Engineer: The target is receptor-like protein 32 from Cardamine amara subsp. amara: MSSLSKLEFFYAQDNSFTGTFPSSLLTIPSLTYINLAGNQLNGTLEFGNISSSSKLESLALGNNNFIGPIPKSISKLVNLETLDLSHCNTQGSVDFSIFSHLKLLKYLQLSHLSTTTTFELNGILSCFKSLYKLDLSGNHV
The starting antibody Fv, with its heavy (H:) and light (L:) chains each numbered sequentially, is: VH: QVQLQESGPGLVAPSQSLSITCTVSGFSLTGYAINWVRQPPGKGLEWLGMILPDGNTNYNSALKSRLSISKDNSKSQVFLKMNSLHTDDTARYYCARRYLRGYEYWGQGTTLTVSS VL: DIVLTQSPASLSASVGETVTITCRASGNIANILAWYQQKQGKSPQLLVYYASTLADGVPSRFSGSGSGTQYSLKINSLQPDDFGSYYCQHISLHSQTFGGGTKLEIK

A model of the two together, with the target as the first chain:
């Protein structure tokens, strides 16, 4: 248990990993970078019990087979600067208000999601004050 | 025991290129980000750039066109290269290991003088 | 890019006094602020990160505080070894910025 208390980086991108998102990673307070992009992860994206002291800065989950909505619990990742959920089979509408508490968020990539509702541009801009990049390309907007 | 040690040429002429090596011990470069920082004589600290465990780099935007950071994980070495040197590149150059949002271990630094 | 403004630029104090150094950010940095001590001719050493968390081995007479754009480092009961320069730092994924420094000198 104590051997993971210092783990800062979890890099496992571009592999053939299957199964659901390993939400136990988010219980590790020291973890700042997770890259699981380019795998065959599936199921509903679930974050489980996020550590209240989470230090996570970057979460890259793009190019996987996740389904279902983006979980509202993403708002608990208050130190997040970069989020990539592109090229996933997520379903349902994207409620941008779930990101409104992420004061440090600078890069948000949500391109090529499977199904979305129409987005209001003014509503989107009111949720973000410090973004450098917002990528919604390849969606049904 | 975690240690970082910088080594470089000491003196370089203007318009030439700099190469500084950071040799690390007591940890793996596959587990920690390494940052480069410089300090001109009598002045403050300036971040130059970093290399992440996966090899991705980020640079100070004002210096980006002149900087390159790379590493050799098997040799436990990180390399800083800077081209088109000016006299105001004269500074002490440090490498530092990042943990979370702080630099917990620093090298001793190596001095670069850019002079004709 | 975030700009950090430290004040004062220099400060004189006696052993046993308490001093406070401030760091103002140009925008909200959500407690992502570190403090370093640098003694003459030496490398910087981490004192505080996340605004108020002491690094390992740092005496409890050092304390960091603040939120939003305003941050402080307090040094209680100054010791002879505390004289030197102090720097604040904000670390973001894409850029990292140091304050201009505060020189703490013996009175």
């Amino acid at each position: 248990m104590s051997s993971l208390s210092k783990l800062e980086f979890f890099y496992a991108q571009d592999n053939s990993f299957t199964g659901t998102f390993p939400s136990s990673l988010l219980t590790i307070p020291s973890l700042t970078y997770i890259n699981l992009a380019g795998n065959q992860l599936n199921g509903t994206l679930e974050f489980g019990n996020i550590s209240s002291s989470s230090k996570l800065e970057s979460l890259a989950l793009g190019n996987n087979n996740f389904i279902g909505p983006i979980p509202k619990s993403i708002s608990k990742l208050v130190n997040l600067e970069t989020l990539d959920l592109s090229h996933c089979n997520t379903q349902g509408s994207v409620d941008f208000s779930i990101f409104s508490h992420l004061k440090l968020l600078k890069y948000l990539q949500l391109s090529h999601l499977s199904t979305t509702t129409t987005f209001e541009l003014n509503g989107i801009l009111s949720c973000f004050k410090s973004l450098y990049k917002l990528d919604l390309s390849g969606n049904h907007v | 025991q975690v240690q970082l040690q910088e080594s470089g040429p000491g003196l370089v002429a203007p318009s030439q290129s700099l190469s500084i090596t950071c040799t690390v011990s007591g940890f793996s470069l596959t587990g920690y980000a390494i940052n480069w920082v410089r300090q001109p004589p009598g002045k403050g600290l300036e971040w130059l750039g970093m290399i992440l465990p996966d090899g991705n780099t980020n640079y100070n935007s004002a210096l980006k066109s002149r900087l390159s950071i790379s590493k050799d994980n098997s040799k436990s070495q990180v390399f800083l290269k800077m081209n088109s040197l000016h006299t105001d590149d004269t500074a002490r150059y440090y490498c530092a290991r990042r943990y979370l949002r702080g630099y917990e271990y620093w090298g001793q630094g190596t001095t670069l003088t850019v002079s004709s | 890019d975030i700009v950090l403004t430290q004040s004062p630029a220099s400060l004189s104090a006696s052993v046993g006094e308490t001093v406070t150094i401030t760091c103002r950010a140009s925008g909200n940095i959500a407690n992502i602020l570190a403090w370093y001590q640098q003694k003459q001719g030496k490398s910087p050493q981490l004192l505080v990160y996340y605004a108020s968390t002491l690094a390992d081995g740092v005496p409890s007479r050092f304390s960091g505080s603040g939120s939003g754009t305003q941050y402080s480092l307090k040094i209680n009961s100054l010791q002879p070894d505390d004289f030197g320069s102090y720097y604040c730092q904000h670390i973001s994924l894409h850029s990292q910025t140091f304050g201009g420094g505060t020189k703490l000198e013996i009175k």

Analyst: All structures and effects here come from computed predictions, not measurements.

Engineer: L:D56 has no steady target contact, while L:L93 rests against the target's Y33 and E81 and hydrogen-bonds to E81 through its backbone. Does L:D56R/L:L93P reduce binding?

Analyst: Yes, predicted binding falls sharply, and no reliable complex emerges. Proline lacks a backbone NH and could disrupt that bond, though L:D56R may contribute.

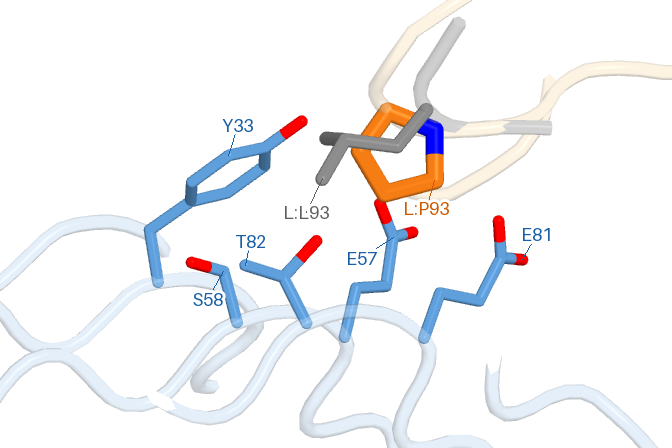
L:L93P near target Y33, E57, S58, E81 and T82, with the old side chain gray, the new orange and target residues blue. In every panel, a dashed line is a polar contact in that particular model; the description keeps to bonds found in a majority of the models.

Engineer: H:P53 contacts F9 and Y11, and H:Y99 contacts K6. Would binding be better or worse after H:P53L/H:Y99Q/L:L93R?

Analyst: Much worse, by prediction, with no trustworthy placement. Losing proline's rigidity or making either of the other sites polar could be responsible.

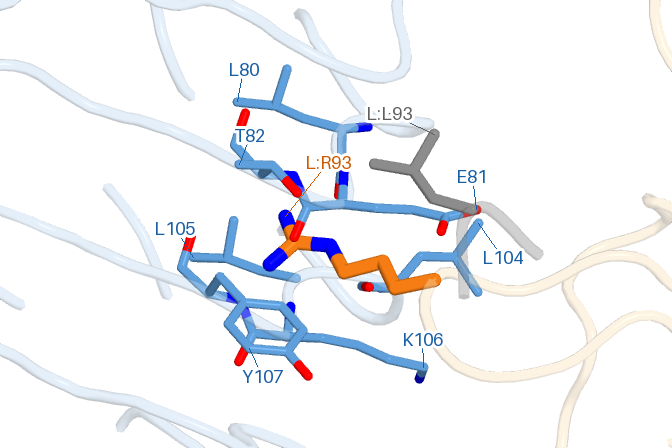
L:L93R, overlaid on the parent's pose, near target E81, T82, L104 and Y107.

Engineer: H:Y32 only grazes E8 and F9. True or false: H:Y32P changes binding very little.

Analyst: False; modelled binding deteriorates badly and the pose becomes uncertain. So little contact is at stake that proline probably distorts CDR-H1 itself.

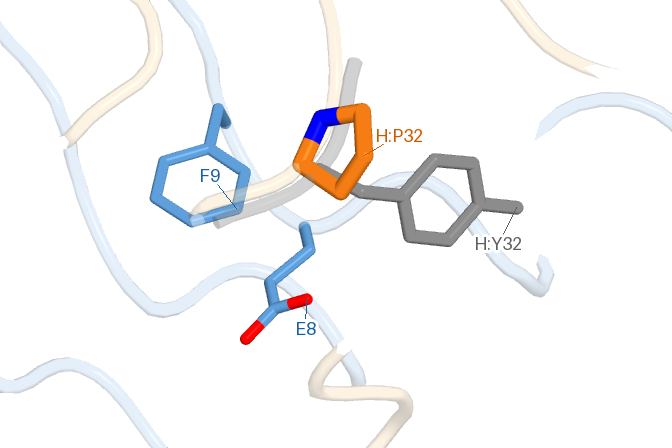
H:Y32P, overlaid on the parent's pose, beside target E8 and F9.

Engineer: H:L100 lies against S30 and K55, with a backbone hydrogen bond to E8, and L:S92 brushes E81. Good or bad for binding: H:L100Q/L:S92Y/L:L93M?

Analyst: Very bad, in the prediction, which finds no convincing arrangement. Both leucines may supply close-fitting nonpolar surface, or tyrosine may crowd CDR-L3; the effects cannot be separated.

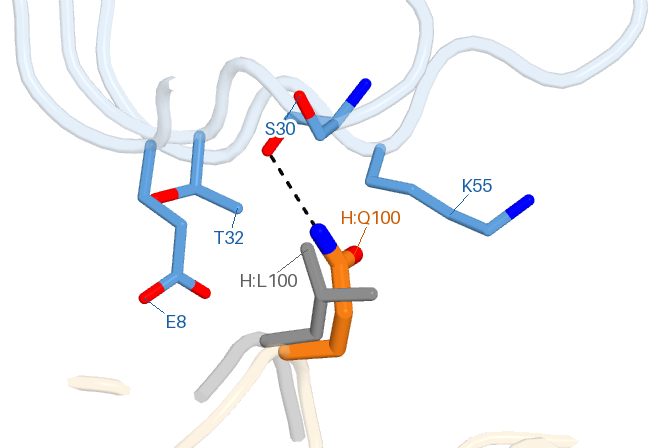
H:L100Q among target E8, S30, T32 and K55.

Engineer: H:D54 touches Y11. H:R101 forms salt bridges with E57 and E81 and a hydrogen bond to the N79 backbone. What is the net effect of H:D54R/H:R101I?

Analyst: A large predicted loss, without a dependable pose. Isoleucine cannot pair with those glutamates, a plausible cause, although the charge reversal at H:54 may also hurt.

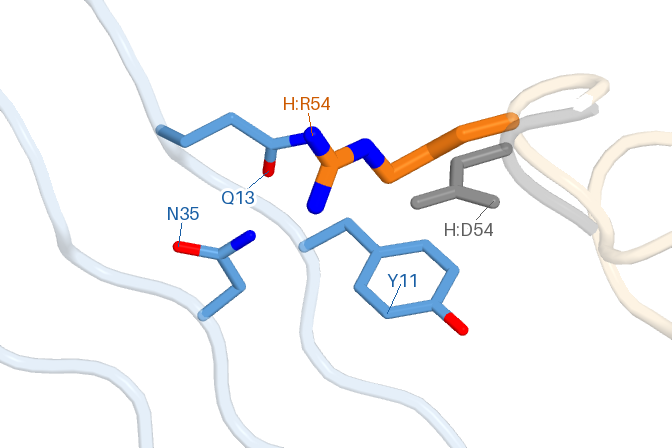
H:D54R, overlaid on the parent's pose, near target Y11, Q13 and N35.

Engineer: H:L52 sits against the rings of F9 and Y33 on the target's strands. Does H:L52W reduce binding?

Analyst: Yes, the predicted drop is large, and the complex no longer settles convincingly. Tryptophan is probably too bulky for the space leucine fills.

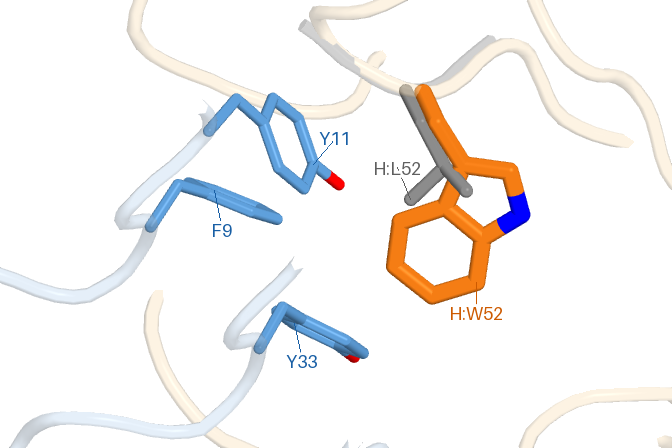
H:L52W beside target F9, Y11 and Y33.

Engineer: L:H94, in CDR-L3, leans on Y107. Better or worse after L:H94F?

Analyst: Neither; predicted binding is similar. Phenylalanine keeps Y107 and also reaches T82, K106 and Y132, but the broader contact brings no clear gain. The starting design remains the parent.

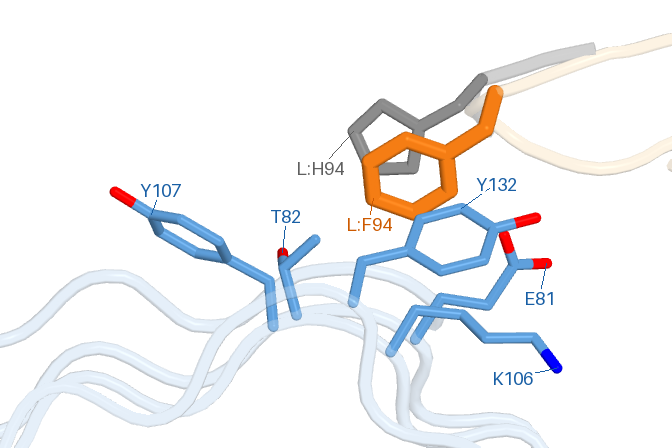
L:H94F with target E81, T82, K106, Y107 and Y132.

Engineer: H:D54 contacts Y11, and L:I91 just skims E81. True or false: H:D54T/L:I91R changes binding very little.

Analyst: False; computed binding worsens greatly, leaving the placement unresolved. Arginine may not fit at the base of CDR-L3, or H:54 may need its acidic group.

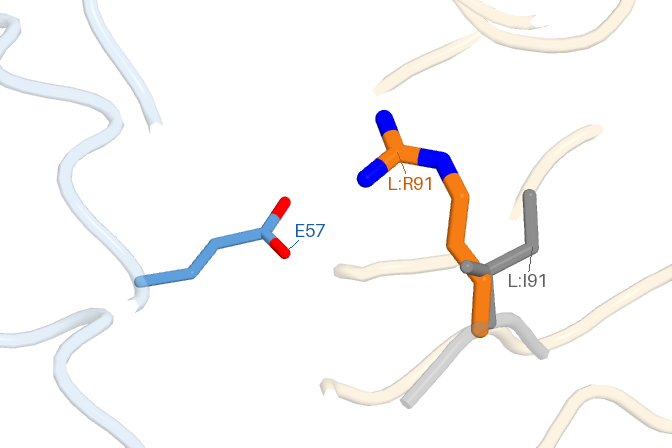
L:I91R, overlaid on the parent's pose, near target E57.

Engineer: L:A30 touches target L104, H:P53 meets F9 and Y11, and L:S92 is at the edge of E81. Good or bad: H:P53I/L:A30Y/L:S92Y?

Analyst: Predicted to be very bad, with no credible docking. Every replacement is larger, so crowding is possible. H:P53 replacement and L:S92Y each appeared in earlier losses, but never alone.

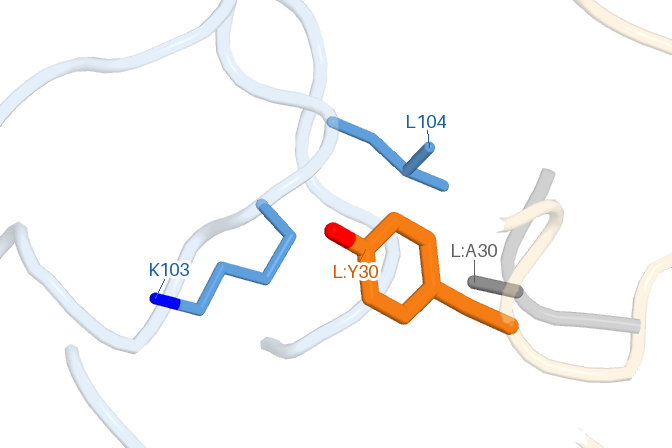
L:A30Y beside target K103 and L104.

Engineer: H:Y99 contacts K6, L:A30 contacts L104, and L:H94 contacts Y107. What is the net effect of H:Y99F/L:A30V/L:H94F?

Analyst: A net gain in predicted binding, making this the parent. H:F99 now lies against E8, L:V30 stays on L104, and L:F94 meets T82, K106 and Y132. Modestly greater hydrophobicity may improve the fit. L:H94F alone was neutral, so the gain seems to need at least one of the others.

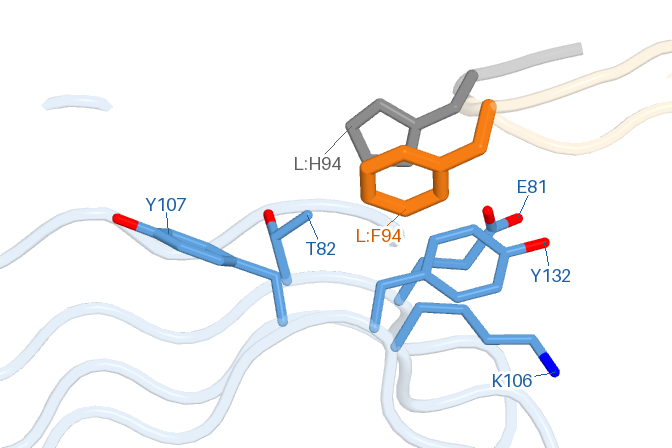
L:H94F amid target E81, T82, K106, Y107 and Y132.

Engineer: L:I32 rests on L104, and L:F94 on T82, K106 and Y132. Does L:I32V/L:F94Y reduce binding?

Analyst: Yes, predicted binding drops and the antibody adopts a different pose, with L:V32 on F9 and L:Y94 on E8. The added hydroxyl may be unwelcome at the original site, though valine could contribute.

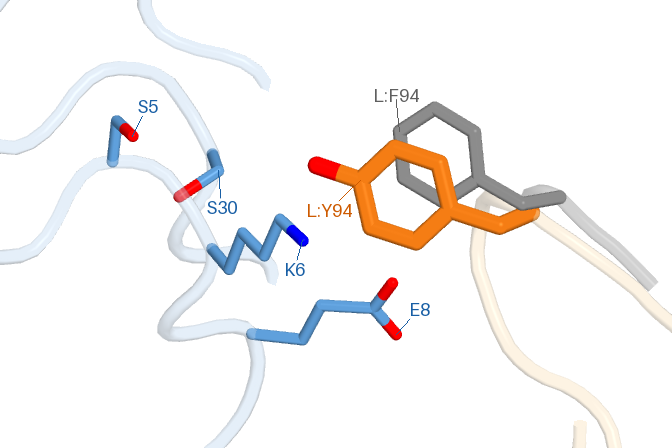
L:F94Y, with the parent overlaid on the variant's pose, near target S5, K6, E8 and S30.

Engineer: L:S92 makes only glancing contact with E81, and L:F94 occupies that same patch by K106. Better or worse after L:S92R/L:F94K?

Analyst: Far worse, according to the prediction. Yet L:R92 gains a salt bridge to E81, contact with E57 and a hydrogen bond to the N79 backbone, while L:K94 touches Y107 instead of phenylalanine's partners. The arginine may compete with H:R101, and lysine loses the aromatic packing while bringing positive charge near K106.

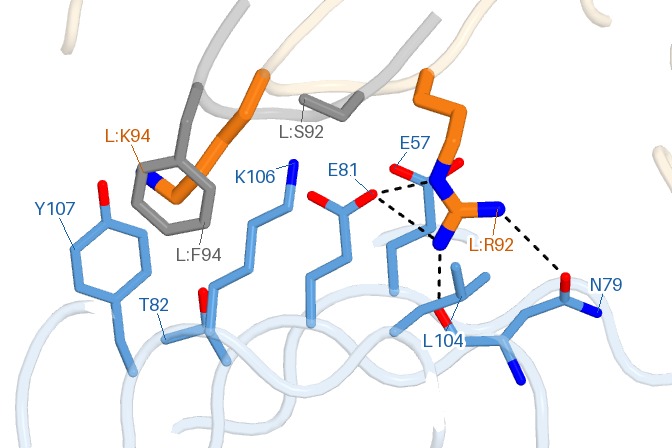
L:F94K and L:S92R with target E57, N79, E81, T82, K106 and Y107.

Engineer: H:Y32 still grazes E8 and F9, and L:I32 sits on L104. True or false: H:Y32S/L:I32V changes binding very little.

Analyst: False; predicted binding improves, and this becomes the parent. H:S32 keeps the faint contacts, while L:V32 only brushes N79 and L104, so contacts don't explain the gain. Valine is evidently tolerated here, which casts more suspicion on L:F94Y in the earlier pair.

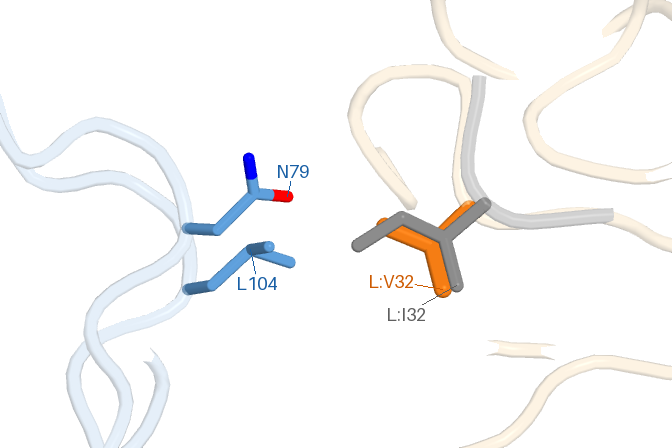
L:I32V beside target N79 and L104.

Engineer: L:I91 scarcely reaches E81. Good or bad for binding: L:I91S?

Analyst: Good, by prediction, and it is carried forward. Serine's contact with E81 is just as faint, so the benefit may be indirect, perhaps giving CDR-L3 room to settle. That would fit the earlier loss involving arginine here.

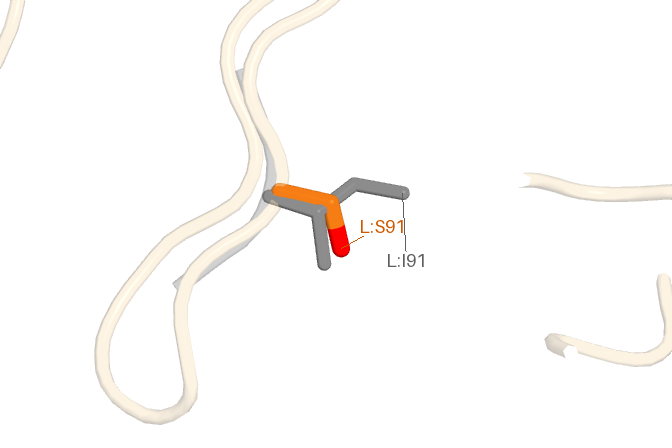
L:I91S, with no target residue close enough to be drawn.

Engineer: H:A33 lightly touches F9, and H:D54 lies against Y11. What is the net effect of H:A33N/H:D54E?

Analyst: No net effect is predicted, so the parent stays. H:N33 remains marginal, and H:E54 adds a hydrogen bond to Y11, but H:L52 loses its contact with target Y33. These may cancel.

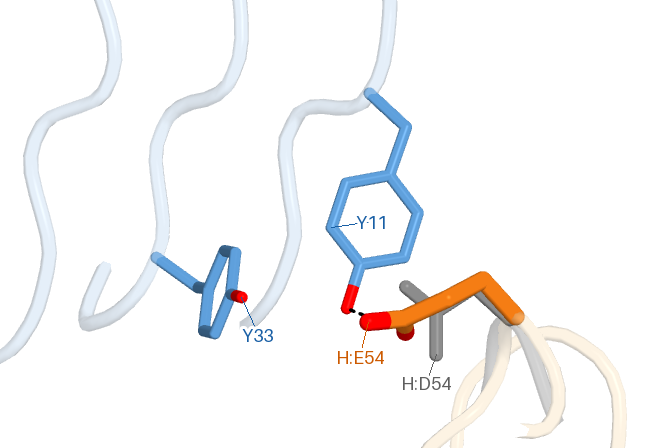
H:D54E with target Y11 and Y33.

Engineer: Which design comes out best overall?

Analyst: The one carrying H:Y32S/H:Y99F/L:A30V/L:I32V/L:I91S/L:H94F. Its predicted binding is far better than the start's, with moderate confidence in the interface. Its sequence is: VH: QVQLQESGPGLVAPSQSLSITCTVSGFSLTGSAINWVRQPPGKGLEWLGMILPDGNTNYNSALKSRLSISKDNSKSQVFLKMNSLHTDDTARYYCARRFLRGYEYWGQGTTLTVSS VL: DIVLTQSPASLSASVGETVTITCRASGNIVNVLAWYQQKQGKSPQLLVYYASTLADGVPSRFSGSGSGTQYSLKINSLQPDDFGSYYCQHSSLFSQTFGGGTKLEIK

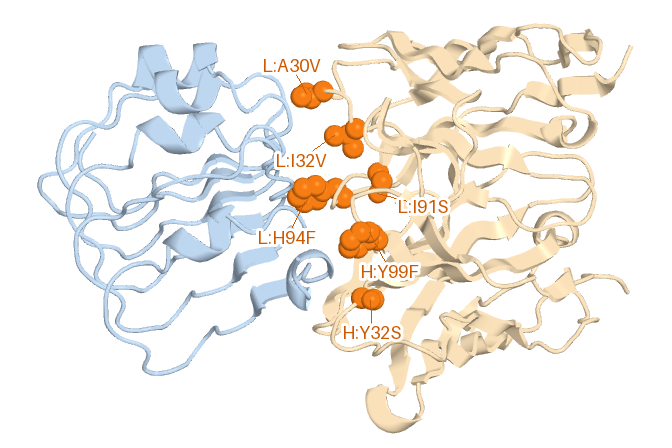
The final complex, with the target pale blue, the binder pale orange and side chains that differ from the start as orange spheres.

Engineer: What does this target want from a binder?

Analyst: The predictions favor keeping H:R98 and H:R101 as positive partners for E57, with H:R101 also reaching E81. Against the aromatic patch of F9, Y11 and Y33, they favor compact H:L52 and H:P53, plus an acidic residue at H:54.

Nonpolar side chains carry much of the remainder: H:F99 on K6, E8 and S30, H:L100 on S30 and K55, L:V30 on L104, L:L93 on Y33, E57 and E81, and L:F94 on T82, K106 and Y132. L:Y50 also covers K55. At the margins, small residues are favored, most clearly serine at L:91, and jointly H:S32 and L:V32.

The clearest things to avoid are tryptophan at H:52 and proline at H:32. Extra positive charge or bulk in CDR-L3, and replacing H:P53, H:L100, H:R101 or L:L93, also look unfavorable, though that evidence comes only from combined changes.